Biochemist: The target is a GCN5 family acetyltransferase from Streptomycetaceae: MLTTDRLRLRPLTTNDADWWVHLHADEEVGRYVGHYTHAQATTRLHDIQQQWTERGHGLCAVELRTTGETIGRCGLNWWEQFQETEIGWTFARPHWGHGYATEAARAVLDWGFGPLGLDRITAMIHHGNTGSTAVAARLGFTPLREDTVLDRPCTVYALDR

The starting design is a 63-residue minibinder: PILFEPILDALRKVSKPGHTEEDYAAAERDLEEMAVDQGMTEKEQAKVREEFRKAKAKGKAKS

Modelled complex:
Amino acid sequence: MLTTDRLRLRPLTTNDADWWVHLHADEEVGRYVGHYTHAQATTRLHDIQQQWTERGHGLCAVELRTTGETIGRCGLNWWEQFQETEIGWTFARPHWGHGYATEAARAVLDWGFGPLGLDRITAMIHHGNTGSTAVAARLGFTPLREDTVLDRPCTVYALDR
Amino acid sequence: PILFEPILDALRKVSKPGHTEEDYAAAERDLEEMAVDQGMTEKEQAKVREEFRKAKAKGKAKS
């Protein structure tokens, strides 16, 4: 569990499935990352729990400390097909514009480079996703390579220890 | 923020060992449905099918 000035980050579990579906159902929130049925969300959350067990890291639910409301997700993924540890963040639309994504992601990065001892963390961002690109820039990420994900163009950014 | 996260997660699972041919057939159908549900273009859908074939080959090699 990680804490910041405003946020508490806790590991996601399959108990978060209804919230996960709701988060991604918003058209603008799920525009790039996609949307989920409940079955798909349960499967993804089970896999996230398994990554926590196997690697000691994963995706977190992000909660406001003042209200306890879950407002987004943020954390680390290991993608076998890319052989990279990737950071991702997705926040509910009412909570955009408050610096929450940057605040959460900075805590995850500090944890990843510090206690976890990671050497590099990547962020894969579709060219049209200017909001996430801005967050990556504020965090100090720089372009590593151009790539495609299922034929859509993206830039892979990296941050090194 | 990875694109098409549900599809990439499903492909990752296909690449693991231990699946039967029935498992692969079901996964292929699910991936095709997911790609349509995500609003992917025909070119993107073709890429999903290609990545499925690669993931299946990888999973079988590890079995």

Where do they meet?

Structural biologist: The binder's N-terminal loop and first helix lie against target residues including V33, R44, W79 and W89. Helix 2 reaches target H35, and helix 3 meets target L150, D151 and R152. All structures and binding outcomes here are computed, not measured. Each step makes one replacement in the template, the best design so far.

Biochemist: What is the expected affinity change for Q38L, in helix 2?

Structural biologist: None to speak of, so the template stays. Glutamine hydrogen-bonds to the backbone of target H35, whereas leucine rests against target G34. That hydrogen bond appears dispensable.

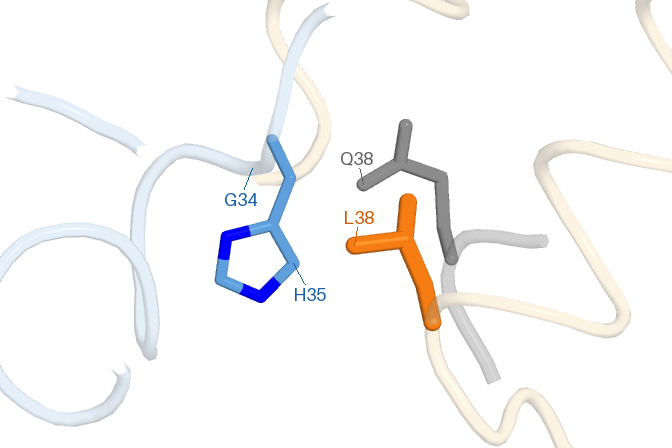
Q38L beside target G34 and H35, with the old side chain gray, the new one orange and target residues blue. Here and below, any dashes link polar atoms that lie close in one sampled model; the discussion ignores those that don't recur across predictions.

Biochemist: Which way does binding move with E44F, in helix 3?

Structural biologist: Downward, in the prediction. Glutamate forms a salt bridge with target R152, which phenylalanine cannot do. The variant has no reliable modelled placement, though, so the cause is uncertain.

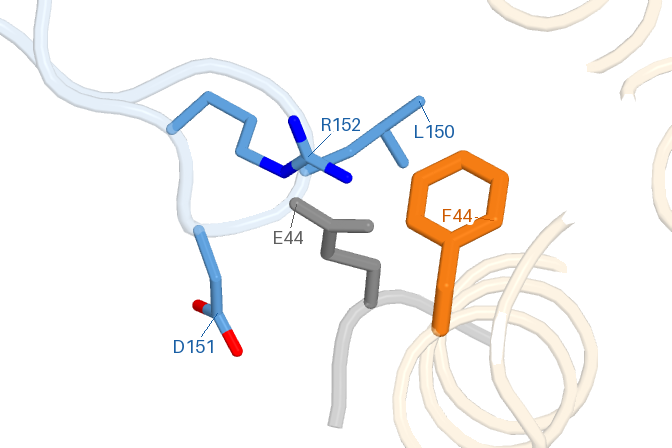
E44F with target L150, D151 and R152.

Biochemist: What consequence does M34H, in helix 2, have?

Structural biologist: Predicted binding becomes weaker. Methionine only grazes target Q40, and the histidine variant cannot be placed with confidence, so the contacts don't explain the loss.

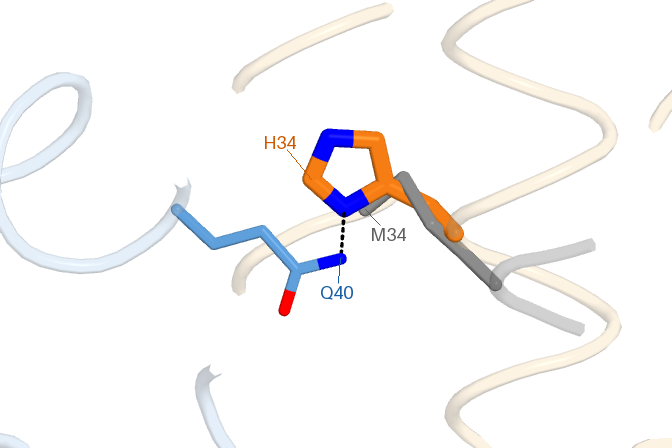
M34H with target Q40.

Biochemist: Does D9F, in helix 1, make the binder less sticky?

Structural biologist: No, it is predicted to be about equally sticky. Aspartate forms a salt bridge with target R44 but sits near the like charge of target D47. Phenylalanine lies against target R44, N77 and W79, while binder E5 loses its own bridge to R44. The gains and losses may cancel.

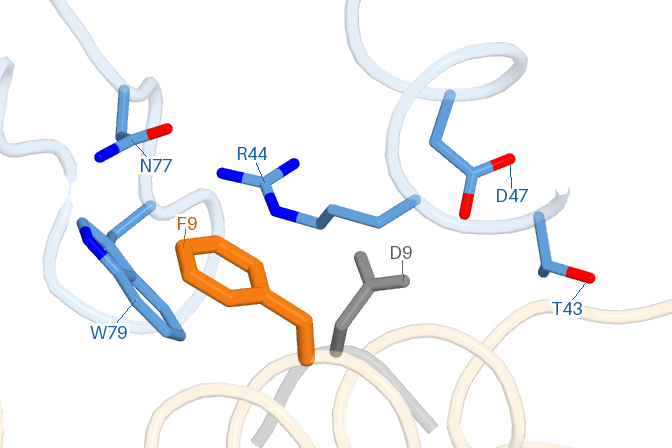
D9F with target T43, R44, D47, N77 and W79.

Biochemist: What affinity change is expected for E44Q?

Structural biologist: Essentially none. Glutamine gives up the salt bridge to target R152 and touches target D151 instead. This suggests that losing the charge is not enough to explain the phenylalanine result.

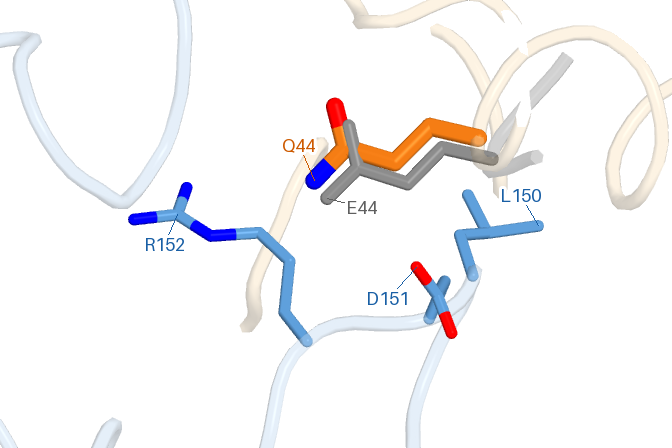
E44Q with target L150, D151 and R152.

Biochemist: Does L8I, in helix 1, shift binding in either direction?

Structural biologist: No real shift is predicted. Both isomers touch target V149 and L150. Isoleucine adds target W79 but loses a backbone hydrogen bond to target Q81. The starting design remains the template.

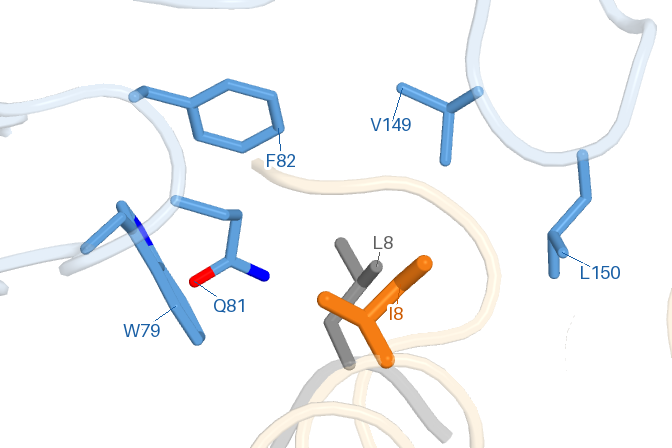
L8I with target W79, Q81, V149 and L150.

Biochemist: What does L3I, in the N-terminal loop, do to binding?

Structural biologist: Predicted binding becomes stronger, and this variant becomes the template. Both side chains touch target H126 and V149, but isoleucine exchanges target Y32 for R152. Branching closer to the backbone may suit this spot better.

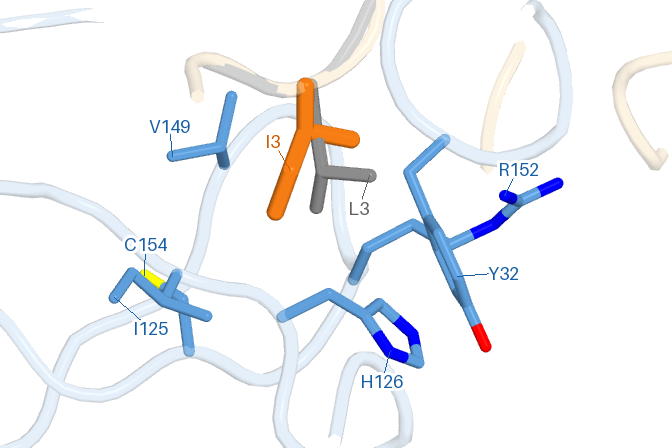
L3I with target Y32, H126, V149 and R152.

Biochemist: Is the binder less sticky with E5D, in helix 1?

Structural biologist: Yes, far less, by prediction. Glutamate forms salt bridges with target R44 and R73, a hydrogen bond with Y36 and a backbone pairing with V33. Aspartate makes none of these and only brushes the surface, while binder I2 and F4 also lose backbone hydrogen bonds. The charge is the same, so the side chain is probably too short.

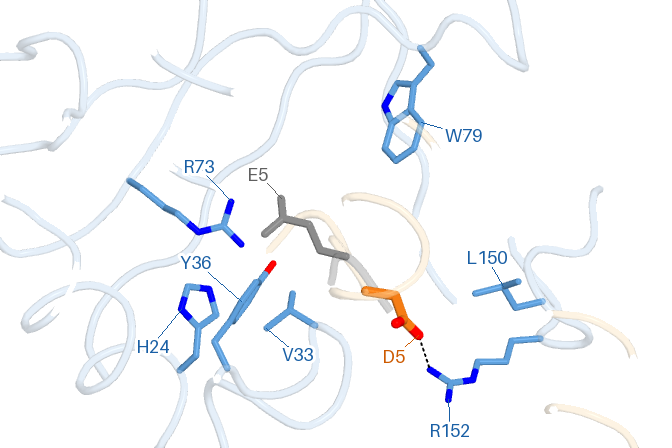
E5D with target V33, Y36, R73 and W79.

Biochemist: How is affinity expected to change with I2V, in the N-terminal loop?

Structural biologist: Hardly at all. The smaller valine keeps target W79 and touches target E86, but loses the backbone hydrogen bond to E86 and the contact with target M124. The template keeps isoleucine.

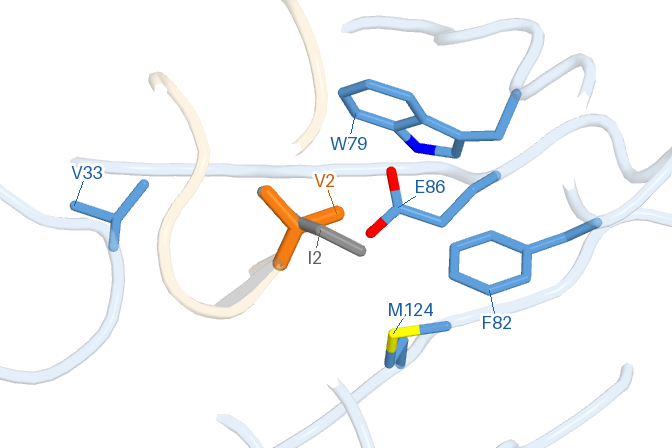
I2V with target W79, E86 and M124.

Biochemist: In which direction does K43R, in helix 3, take binding?

Structural biologist: Neither, as modelled. Lysine and arginine both lie against target D151 and form a salt bridge with it, so either positive side chain seems to serve.

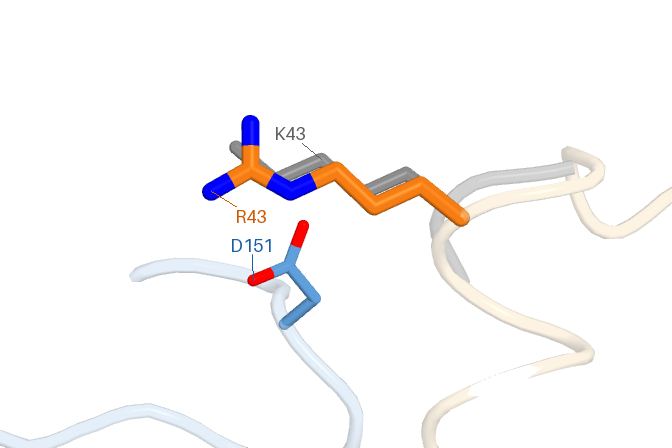
K43R with target D151.

Biochemist: What follows from P6R, early in helix 1?

Structural biologist: Much weaker predicted binding. Proline sits against target Y36, and the arginine variant has no dependable bound arrangement. The compact, rigid ring may shape the start of the helix in a way a long, charged side chain cannot.

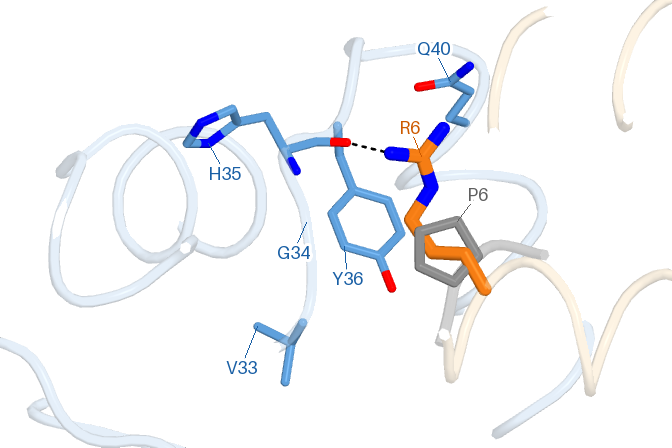
P6R with target V33, G34, H35, Y36 and Q40.

Biochemist: Does D37Q, in helix 2, cost any stickiness?

Structural biologist: No, computed binding is about the same. The backbone hydrogen bond to target H35 goes, and glutamine merely skims target T37 and Q40. That bond seems to contribute little.

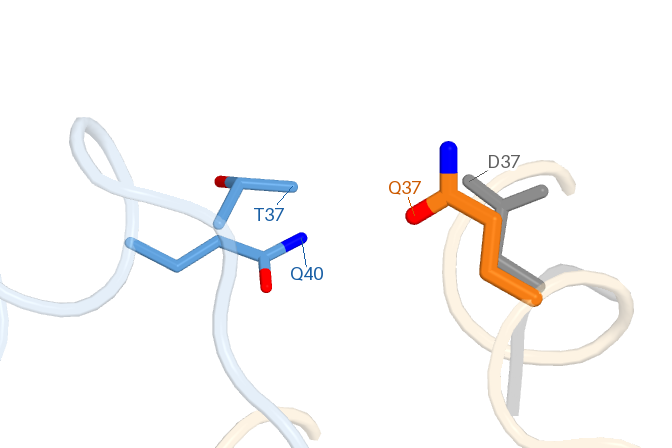
D37Q with target T37 and Q40.

Biochemist: What is the expected affinity change for Q38N?

Structural biologist: A large decrease. Yet the shorter asparagine keeps the hydrogen bond to the backbone of target H35. Binder P1 loses target S132, and binder D37 loses its bond to H35, but the previous step sheds that bond harmlessly. With leucine also tolerated at position 38, the contacts offer no clear explanation.

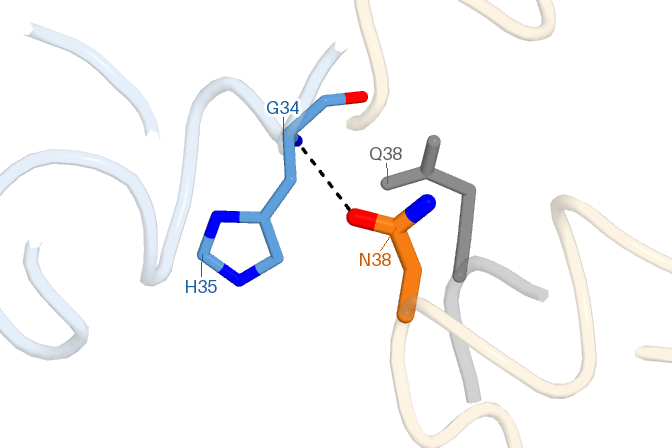
Q38N with target G34 and H35.

Biochemist: Which way does binding go with K47A, in helix 3?

Structural biologist: Upward in the prediction, so K47A joins L3I in the template. Alanine touches target L150, as lysine does. Elsewhere, binder I3 exchanges target V149 for C154, and binder K13 and E44 lose packing against target T43 and R152, respectively. A small nonpolar group may suit L150 better than a flexible, charged one, though the contacts don't settle it.

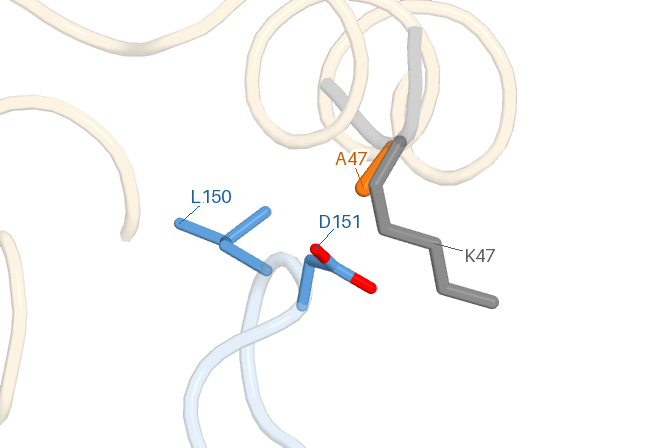
K47A with target L150 and D151.

Biochemist: What consequence does P1M have at the N-terminus?

Structural biologist: Little; predicted binding is about unchanged. Methionine keeps target W89, trades I125 and S132 for G88, and makes backbone hydrogen bonds with target E86 and M124. The new bonds bring no evident advantage, and proline stays.

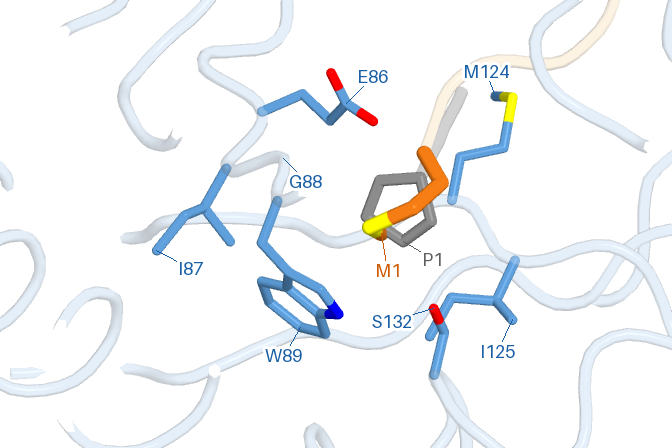
P1M with target E86, G88, W89, M124, I125 and S132.

Biochemist: Does R12Q, in helix 1, leave the binder less sticky?

Structural biologist: No, it is predicted to be stickier, and the replacement enters the template. Going into this step, arginine touches target W79 but lies near the positive target R44. Glutamine keeps W79, adds target E80 and hydrogen-bonds to its backbone. Relief of repulsion and the new bond may both help.

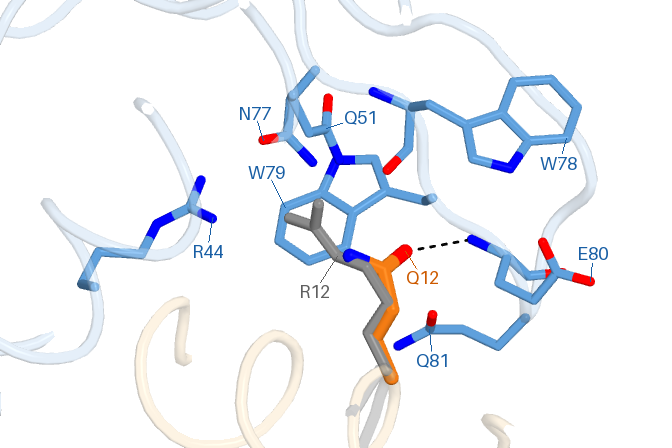
R12Q with target R44, W79 and E80.

Biochemist: On this template, what affinity change is expected from P1M?

Structural biologist: Again, none of note. Methionine retains target G88 and W89, loses I125 and S132, and pairs its backbone with that of target M124. Binder I2 gains a backbone hydrogen bond to target E86, but the template stays as it is.

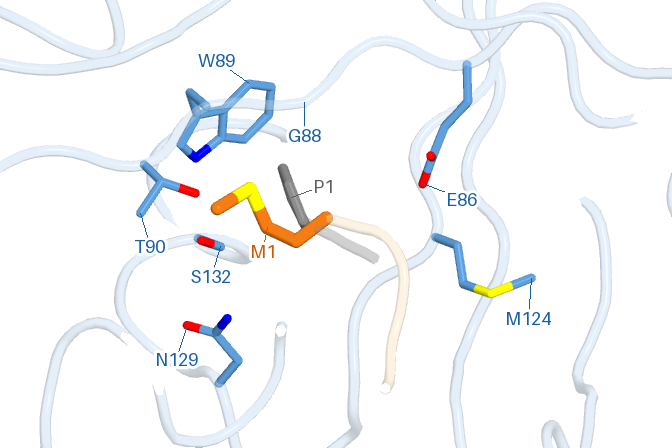
P1M with target E86, G88, W89, M124 and S132.

Biochemist: In which direction does E5M move binding?

Structural biologist: Sharply downward, as predicted. Methionine keeps the backbone pairing with target V33 and touches target W20, Y36, R73 and W79, but the salt bridges and the hydrogen bond to Y36 are gone. Taken with E5D, this suggests that the position needs both reach and negative charge.

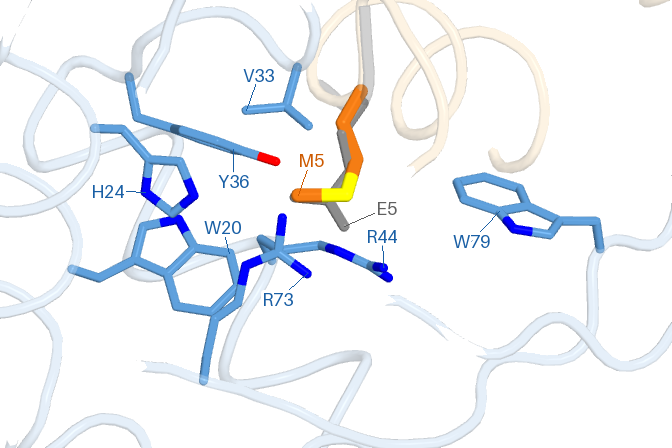
E5M with target W20, V33, Y36, R44, R73 and W79.

Biochemist: Which design comes out best overall?

Structural biologist: The one carrying L3I, R12Q and K47A. It is predicted to bind far better than the starting design, with a confidently modelled interface. Its sequence is: PIIFEPILDALQKVSKPGHTEEDYAAAERDLEEMAVDQGMTEKEQAAVREEFRKAKAKGKAKS

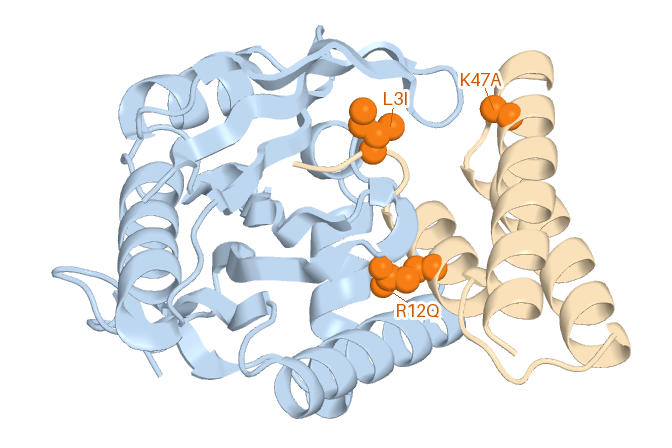
The final complex, with the target pale blue, the binder pale orange and the side chains that differ from the start as orange spheres.

Biochemist: So what does this target want from a binder?

Structural biologist: The predictions favor an interface carried by the binder's N-terminal loop and first helix. Glutamate at position 5 reaches target R44, R73 and Y36, proline at 6 rests on Y36, and the backbone of binder F4 pairs with target Y32 and V33. Around these, they favor nonpolar side chains: isoleucine over leucine at 3, with latitude for proline or methionine at 1, isoleucine or valine at 2, and leucine or isoleucine at 8. Farther along, they prefer neutral glutamine at 12, beside target W79 and E80, and small alanine at 47, against target L150.

They argue against shortening binder E5 or making it nonpolar, and against arginine at 6, histidine at 34, asparagine at 38 and phenylalanine at 44. The polar contacts of binder D9, D37, Q38 and E44 can each be given up at little predicted cost, but at 38 and 44 it matters which side chain takes over.